# Fitting a nanobody to the RelE toxin

A glutamate projects from a helix of the target, and several side chains of a nanobody gather around it. The target is the addiction module toxin RelE from a Planctomycetota bacterium. Every structure and binding effect here is a prediction and may be mistaken.

Target sequence: MRFIEAAPFSRKRPSLMTDDELQALLRHLAEHPQSGDAIPGTGGFRKIRWANSQRKKGKRSGSRTIYLFVSLVDTIHLLTIYDHEDKDDLTSAEKRELATIAKDLKALAKQKGKTP

Starting nanobody: DVQLVESGGGLVQPGGSLRLSCAASGRTSNPRIWGWFRQAPGKEREFVVAIRGSGRSLDAVSLEGRFTISRDNAKNTVYLQINSLRPEDTAVYYCASTTDYGLISQLDPDDMDYWGQGTLVTVSS

Folding the sequences together gives this model.
């Protein structure tokens, strides 16, 4: 299983999740890549809630990771992460953007098999 | 190794319009996201408008309807049309791009890979 971080995930993750929590999430997704909730209208992006101890000391809150599993190339794309206090749900425009991204990533996966 | 060059800035009167250009050159010239940002004196850099490097123009996101973005992929160039100019639009306008994936509705300056040097727009008061 390969994990690829988009810039928004890499930028926001340290304030929402420790390195140990990230490694636990990656281990979980490596074994259960479809465990996140499918997001309708996004071409296969999923949302998974994970423990978030970074926001406030001694208080747990949930982060939400938006990711795509591309089974053809055994790859998970970690697109973005957010706290539910900052954002409750994806807008219709954001879901449409994710669908465009999913189409692009799937097309790239198919092309890898044709070009050495 | 990508260079972004803005042009088209200048002095305009309130209610006027202006078209800015941003041309990309260099080794990697196929951005996945183009963005325009601006910085007024004494303020932080703020998002104006962005578009994906491919797909329809309807996938653009702007601060206000007065700002319109378009692209010409054959010339590796994007354009910012500013209508109904106001004195508060006075700023240095920056073009930016990235080859990374992201939501243009949540675009942050720190997610951009390349920046132009900026072009000054002055709206007379």
């Amino acid at each position: 299983m390969r994990f690829i971080e988009a810039a928004p995930f890499s930028r926001k993750r340290p304030s929402l999740m420790t390195d140990d929590e990230l490694q636990a999430l990656l281990r979980h997704l490596a074994e259960h890549p479809q465990s996140g909730d499918a997001i309708p209208g996004t071409g296969g992006f999923r949302k998974i809630r994970w423990a978030n101890s970074q926001r406030k000391k001694g208080k747990r809150s949930g982060s939400r990771t938006i990711y795509l599993f591309v089974s053809l190339v055994d790859t998970i794309h970690l697109l973005t992460i957010y706290d539910h206090e900052d954002k409750d749900d994806l807008t219709s425009a954001e879901k449409r953007e994710l669908a465009t991204i999913a189409k692009d990533l799937k097309a790239l996966a198919k092309q890898k098999g044709k070009t050495p | 190794d990508v260079q972004l060059v803005e042009s088209g800035g200048g002095l305009v009167q309130p209610g006027g319009s202006l078209r800015l250009s941003c041309a990309a050159s260099g080794r990697t010239s196929n951005p996945r996201i183009w963005g325009w940002f601006r910085q007024a004196p004494g303020k932080e850099r703020e998002f104006v408008v962005a578009i994906r490097g491919s797909g329809r123009s309807l996938d653009a996101v702007s601060l206000e309807g007065r700002f319109t973005i378009s692209r010409d992929n054959a010339k590796n160039t994007v354009y910012l049309q500013i209508n109904s100019l106001r004195p508060e639009d006075t700023a240095v306008y920056y073009c930016a791009s990235t080859t990374d994936y992201g939501l243009i509705s949540q675009l942050d300056p720190d997610d951009m890979d390349y920046w132009g040097q900026g072009t000054l727009v002055t709206v007379s008061s």

Numbering is sequential along each chain, with no antibody scheme. The glutamate is the target's Glu97. Its helix also presents Glu94, Leu98, Thr100, Ile101, Asp104 and Leu105, while a second patch offers Ala7, Pro8, Arg11 and Lys12. The nanobody approaches mainly with CDR3, helped by Arg32 in CDR1 and Arg52 in CDR2.

Each variant is built on, and compared with, the best design so far, the incumbent. Mutations are always in the binder, and the partners that binder residues touch are always the target's.

## 1. Leu103Asn + Ile104Tyr

In CDR3, Leu103 lies against Glu94, Glu97 and Leu98, and Ile104 makes a backbone hydrogen bond to Glu97. What do an amide and an aromatic ring do here?

Prediction: The variant ranks far worse, with no reliable pose. Asparagine may be too polar beside Leu98, or tyrosine too bulky.

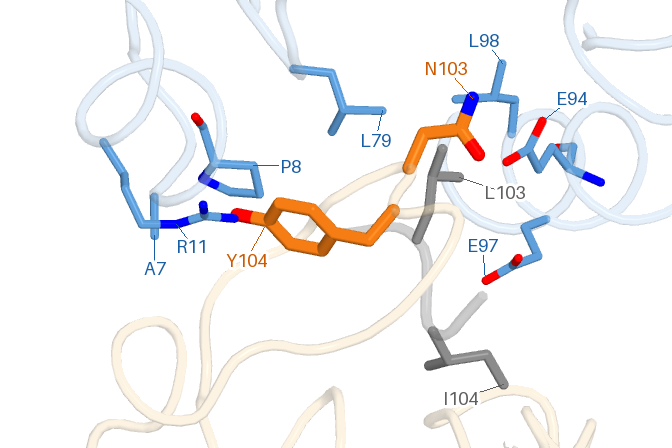
Leu103Asn + Ile104Tyr overlaid on the earlier pose near Glu94, Glu97 and Leu98, with old side chains gray, new ones orange and target residues blue. Only one of the repeated predictions is pictured each time, with dashes for its possible hydrogen bonds; the text goes by what most predictions agree on, which may be fewer bonds.

## 2. Asp100Glu + Leu103Ile

Asp100, in CDR3, touches Ala6 and Ala7 and hydrogen-bonds to the Ala7 backbone. Leu103 rests on the Glu97 helix. How are two conservative changes received?

Prediction: Computed binding goes down. Ile103 keeps leucine's partners and Glu100 keeps the hydrogen bond, but the Ala6 contact disappears. The binder's Asp108 also loses its salt bridge to Arg11, suggesting a shifted loop.

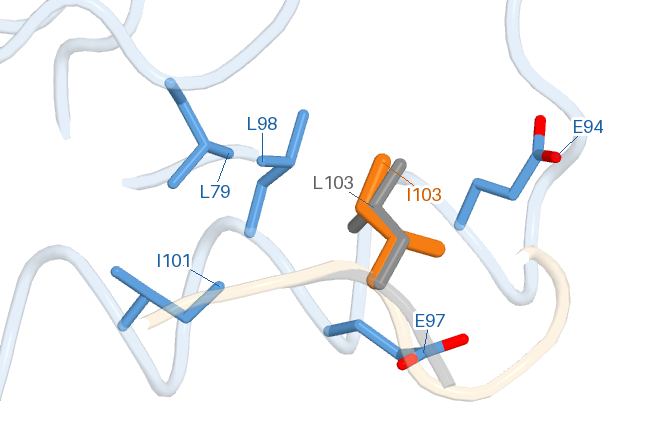
Leu103Ile beside Glu94, Glu97 and Leu98.

## 3. Leu58Trp + Tyr101Val

Leu58, in CDR2, has no lasting contact. Tyr101, in CDR3, covers Ile101, Asp104 and Leu105 and hydrogen-bonds to Asp104. What follows when one grows and the other shrinks?

Prediction: The pair is strongly disfavored by the calculation. No dependable pose emerges. Valine probably cannot span the surface the ring covers, though tryptophan may contribute.

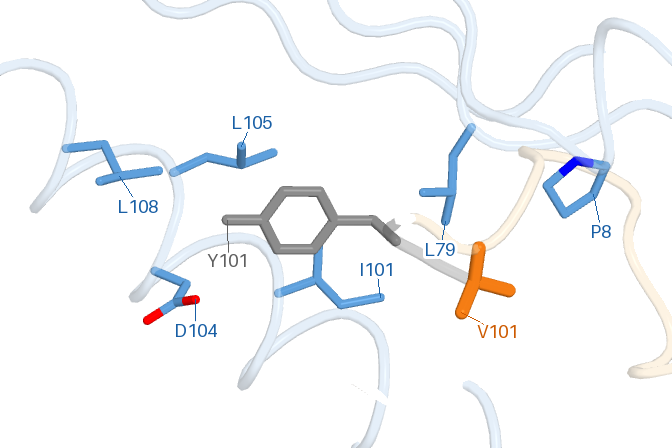
Tyr101Val overlaid on the earlier pose, near the target's Ile101, Asp104 and Leu105.

## 4. Ile104Lys + Asp110Leu

Ile104 holds Glu97 through its backbone, and Asp110, also in CDR3, only grazes Arg11. How does extra positive charge play out?

Prediction: Predicted affinity decreases sharply, and the binder's placement becomes uncertain. Lysine could pair with Glu97, but the target's Arg11 and Lys12 are also close and may repel it, especially with an aspartate gone.

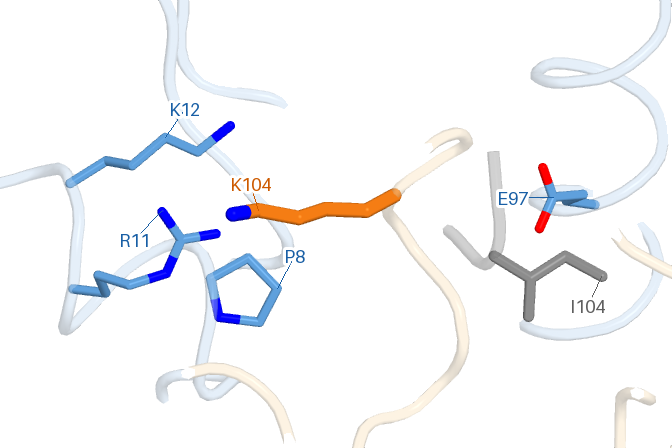
Ile104Lys overlaid on the earlier pose, among Arg11, Lys12 and Glu97.

## 5. Gly53Phe + Asp108His

Gly53, in CDR2, has no regular partner, while Asp108, in CDR3, forms a salt bridge with Arg11. What comes of placing a ring at each?

Prediction: The variant ranks better and becomes the incumbent. His108 rests against Arg11 without the salt bridge, Phe53 brushes Asp104, and the binder's Tyr101 stops packing against Asp104. These contacts do not readily explain the gain.

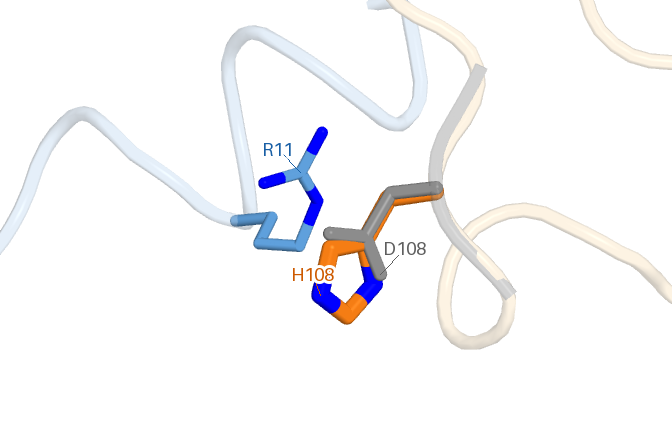
Asp108His next to Arg11.

## 6. Tyr101Val + Leu103Ser

Tyr101 now lies on Ile101 and Leu105, and Leu103 on Leu79, Glu94, Glu97 and Leu98. What happens when both become smaller?

Prediction: Computed binding goes down steeply. No convincing pose is found, plausibly because much of the loop's hydrophobic surface is gone. Tyr101Val has now appeared in two large setbacks, though never alone.

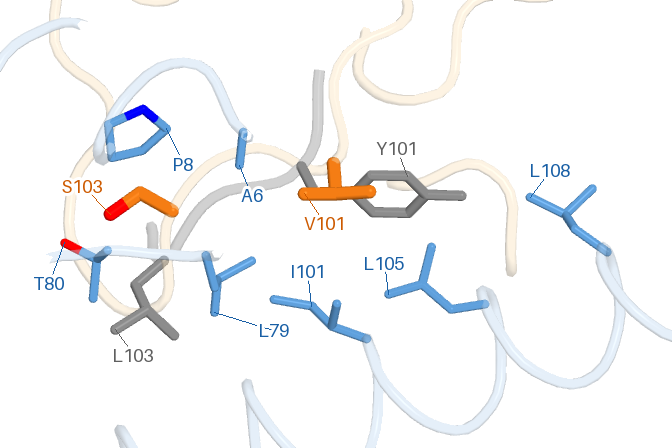
Tyr101Val + Leu103Ser near the target's Leu79, Ile101 and Leu105.

## 7. Asp59Arg + Asp111Ser

Asp59, in CDR2, hydrogen-bonds to Thr100. Asp111, in CDR3, sits against Ala7 and Pro8 and forms a salt bridge with Arg11. What is the effect of replacing both acids?

Prediction: This variant ranks much worse. Arg59 finds no steady partner, Ser111 offers Arg11 only a hydrogen bond, and the binder's Gln106 lets go of Glu94. A neutral hydroxyl is probably a poor substitute for the charge pair.

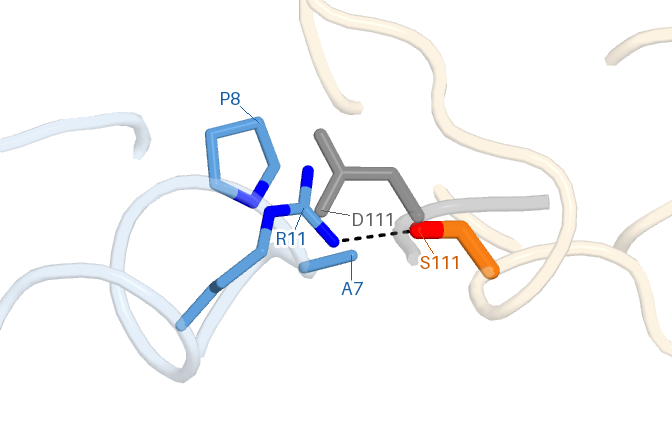
Asp111Ser beside Ala7, Pro8 and Arg11.

## 8. Asp59Glu + Asp100Ile

Asp59 bonds to Thr100, and Asp100 to the Ala7 backbone. How do a longer acid and a hydrophobic side chain compare?

Prediction: Predicted affinity decreases. Glu59 loses contact, and Ile100 meets Ala7 and Pro8 without the hydrogen bond. Elsewhere, the binder's Ser105 and Gln106 lose bonds to Glu97 and Glu94, which a few new contacts apparently fail to offset.

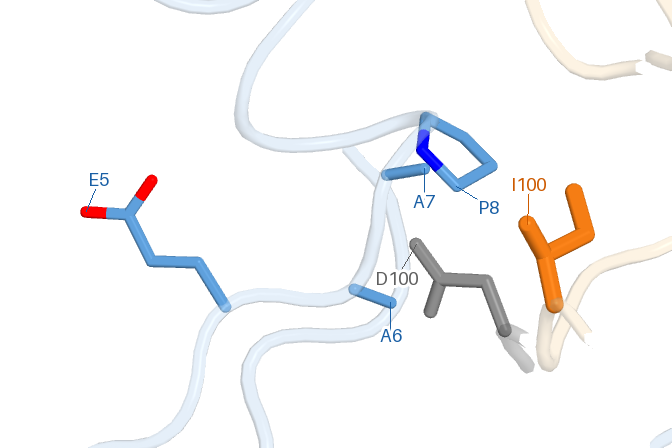
Asp100Ile beside Ala6, Ala7 and Pro8.

## 9. Asp59Glu + Ser105Met

Asp59 bonds to Thr100, while Ser105, in CDR3, hydrogen-bonds to Glu97 through both backbone and side chain. What does lengthening each achieve?

Prediction: The calculation disfavors the pair. Met105 keeps the backbone bond and reaches Ala93 and Glu94, while Glu59 again has no partner. The added packing may not repay two lost hydrogen bonds.

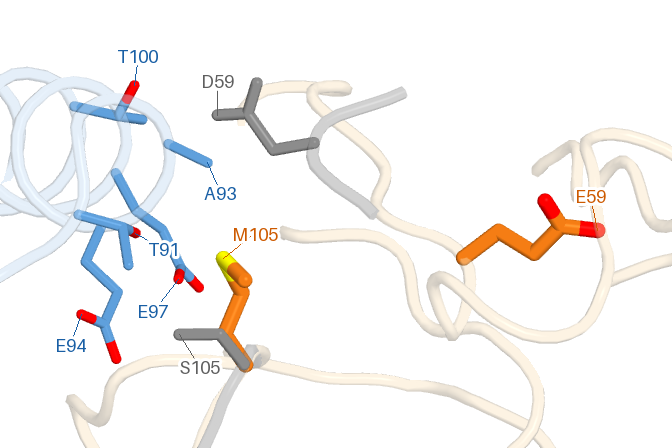
Asp59Glu + Ser105Met near Ala93, Glu94, Glu97 and Thr100.

## 10. Arg52Lys + Ser105Arg

Arg52 forms a salt bridge with Glu97 and leans on Thr100 and Ile101. Ser105 also bonds to Glu97. How do lysine and arginine fare around this acid?

Prediction: Computed binding goes down by a wide margin, and the pose is unresolved. Two long cations may crowd the site, but no contacts are available to confirm it.

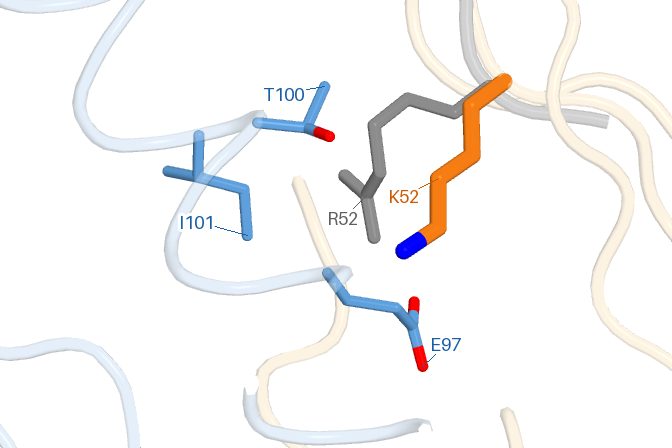
Arg52Lys overlaid on the earlier pose, by Glu97, Thr100 and Ile101.

## 11. Asp100Ser + Gln106Asp

Asp100 holds the Ala7 backbone, and Gln106, in CDR3, hydrogen-bonds to Lys12, Thr80 and Glu94. What results when the negative charge moves along the loop?

Prediction: Predicted affinity increases, and both mutations carry forward. Ser100 preserves the Ala7 bond. Asp106 forms a salt bridge with Lys12, a hydrogen bond to Thr80 and a backbone hydrogen bond to Arg11. An acid plausibly suits this basic patch, even though the binder's Asp59 and Ser105 give up their bonds to Thr100 and Glu97.

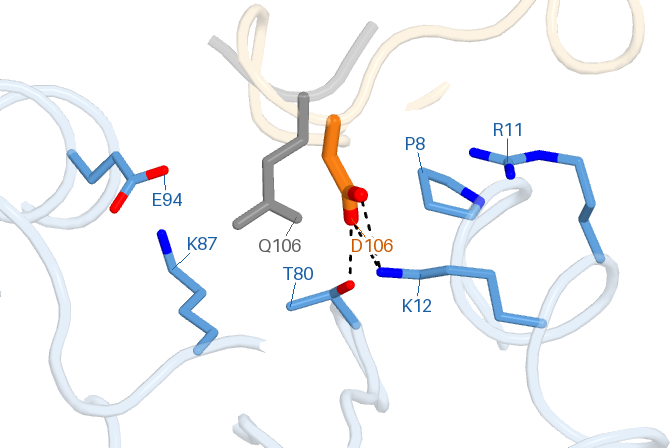
Gln106Asp among Arg11, Lys12, Thr80 and Glu94.

## 12. Ser100Gly + Asp111Trp

Ser100 bonds to the Ala7 backbone. Asp111 touches Ala7 and Pro8 and pairs with Arg11. What about one minimal residue and one very large one?

Prediction: The variant ranks far worse. Gly100 loses contact, and Trp111 covers Ala7 and Pro8 without the salt bridge. The binder's Asp106 also loses its Arg11 bond, so this patch seems stripped of polar anchors.

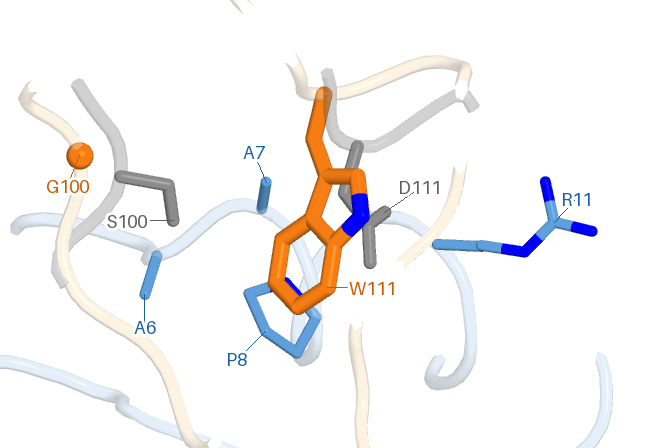
Ser100Gly + Asp111Trp near Ala7, Pro8 and Arg11.

## 13. Arg52Asn + Ile104Leu

Arg52 pairs with Glu97 and touches Ile101. Ile104 lies against Glu97 and bonds to it through the backbone. What do a short amide and an isomer change?

Prediction: The pair is strongly favored by the calculation and becomes the incumbent. Asn52 scarcely reaches Glu97, and Leu104 keeps isoleucine's contacts. The binder's Phe53 now settles on Ile101 and Asp104, and its Arg32 regains a salt bridge with Asp104. Removing the long arginine may let the loops seat more closely, though leucine could share the credit.

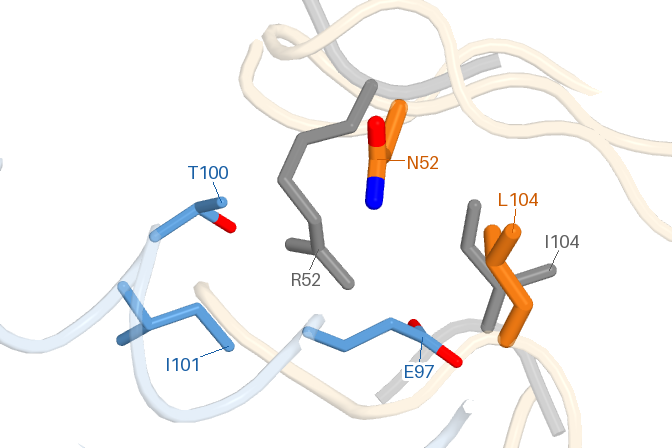
Arg52Asn + Ile104Leu near Glu97, Thr100 and Ile101.

## 14. Gly102Ile + Asp111Trp

Gly102, in CDR3, skims Pro8, Leu79, Glu97 and Ile101, while Asp111 pairs with Arg11. How does the interface take more hydrophobic bulk?

Prediction: Predicted affinity decreases greatly. Ile102 touches Pro8, and Trp111 lies on Ala7, Pro8 and Arg11. The salt bridge is gone, as are hydrogen bonds from the binder's Ser100 and Asp106. Packing seems unable to replace these polar links.

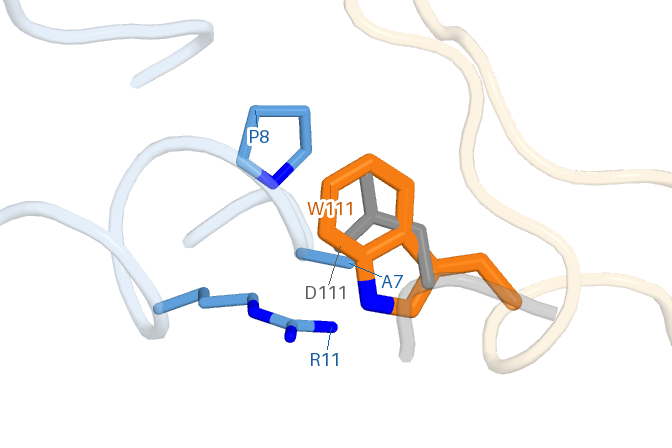
Asp111Trp beside Ala7, Pro8 and Arg11.

## 15. Arg32Gly + Ser54Gly

Arg32 forms a salt bridge with Asp104, and Ser54, in CDR2, rests on Thr100. What happens without either side chain?

Prediction: Computed binding goes down. Gly32 has no partner, and Gly54 hardly meets Thr100. The lost salt bridge is a likely cause, although two glycines may also loosen the loops.

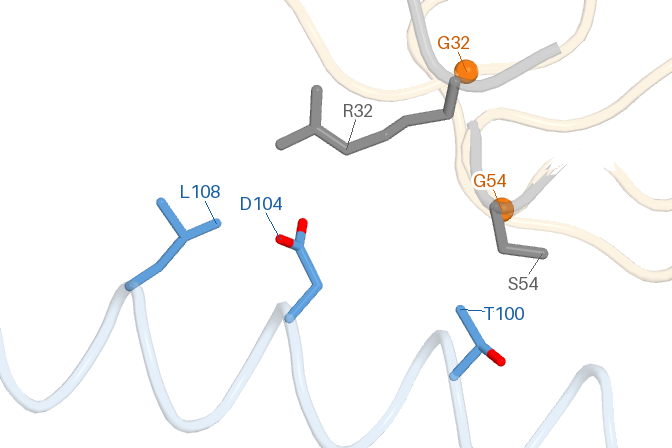
Arg32Gly + Ser54Gly near the target's Thr100 and Asp104.

## 16. Ser100Arg + Leu103Val

Ser100 bonds to the Ala7 backbone, and Leu103 spans Glu94, Glu97 and Leu98. Where do a longer residue at one and a shorter at the other lead?

Prediction: The variant ranks worse. Arg100 touches Ala7 without the hydrogen bond, and Val103 no longer reaches Glu94. Either loss could account for the decline.

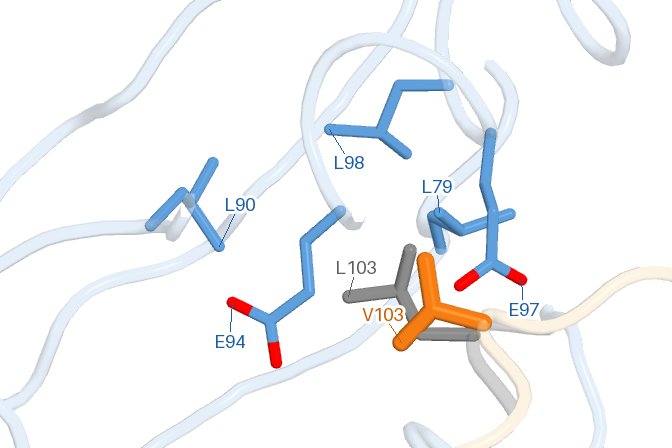
Leu103Val beside Glu94, Glu97 and Leu98.

## 17. Ser100Lys + Leu104His

Ser100 holds Ala7, and Leu104 meets Glu97 through packing and a backbone bond. How do lysine and histidine serve instead?

Prediction: These mutations are disfavored by the calculation. His104 keeps the Glu97 contacts, adds a hydrogen bond there and touches Glu94, but Lys100 loses the Ala7 bond. As with arginine, a long cation may fit poorly at this position.

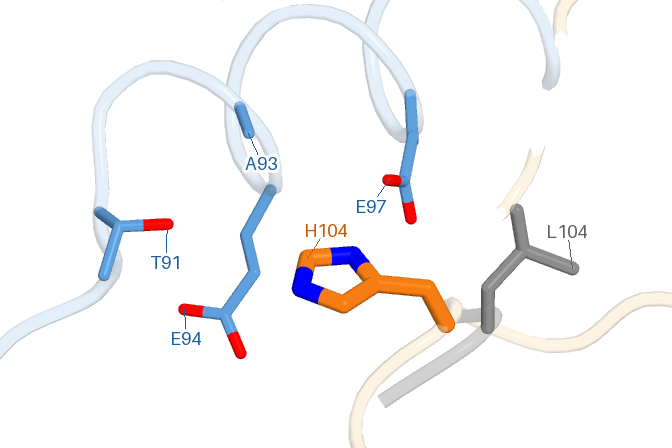
Leu104His next to Glu94 and Glu97.

## 18. Leu104Pro + Ser105Phe

Leu104 bonds to Glu97 through its backbone, and Ser105 now hydrogen-bonds to Glu94. What do proline and phenylalanine bring?

Prediction: Predicted affinity decreases. Pro104 has no backbone NH to donate, which probably explains its separation from Glu97. Phe105 exchanges the hydrogen bond for packing on Lys87 and Glu94, and the binder's Leu103 slips off Glu94. New CDR2 contacts apparently do not compensate.

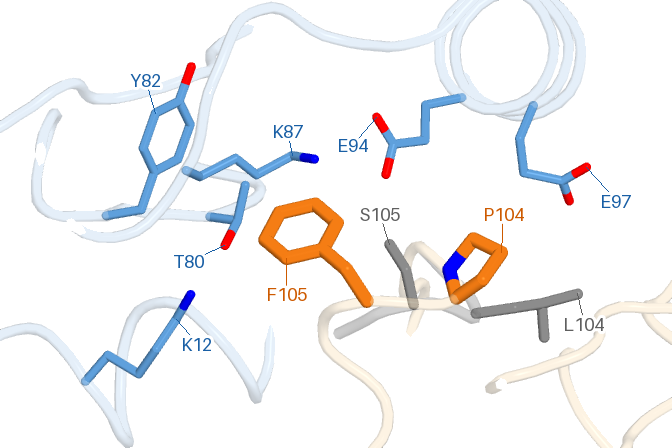
Leu104Pro + Ser105Phe near Lys87, Glu94 and Glu97.

## What the target wants

The overall best is variant 13, which carries Arg52Asn + Gly53Phe + Asp100Ser + Ile104Leu + Gln106Asp + Asp108His. It ranks far better than the start, and its interface is predicted with confidence.

Final nanobody: DVQLVESGGGLVQPGGSLRLSCAASGRTSNPRIWGWFRQAPGKEREFVVAINFSGRSLDAVSLEGRFTISRDNAKNTVYLQINSLRPEDTAVYYCASTTSYGLLSDLHPDDMDYWGQGTLVTVSS

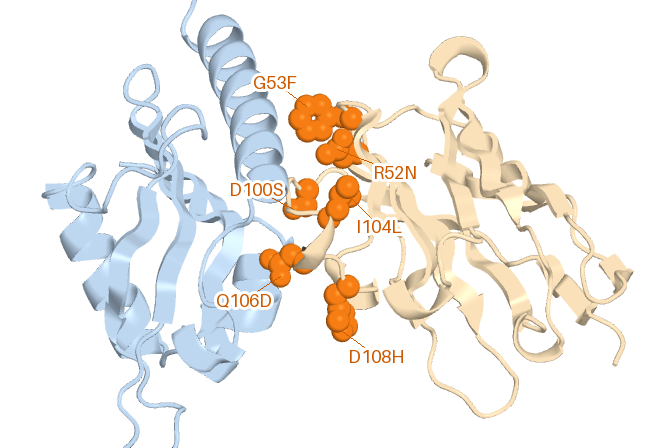
The final complex, with the target pale blue, the binder pale orange and side chains that differ from the start as orange spheres.

Because the mutations come in pairs, each position's role is an inference. Along the Glu97 helix, the predictions favor large, mostly hydrophobic binder side chains: Tyr101 and Phe53 over the target's Ile101, and Leu103 against Leu98. The binder's Leu104 supplies a backbone hydrogen bond to Glu97, Ser105 bonds to Glu94, and Arg32 pairs with the target's Asp104. Binder position 52 can be short and neutral, so a salt bridge to Glu97 appears dispensable.

At the basic patch, the predictions favor acids, with the binder's Asp106 facing Lys12 and its Asp111 facing Arg11, where histidine suffices at neighboring position 108. At binder position 100, they favor a small serine that bonds to the Ala7 backbone.

The calculation disfavors variants that shrink the binder's Tyr101 or Leu103, replace its Asp111, or put a long side chain at 100, lysine or proline at 104, or bulk at 102 or 105.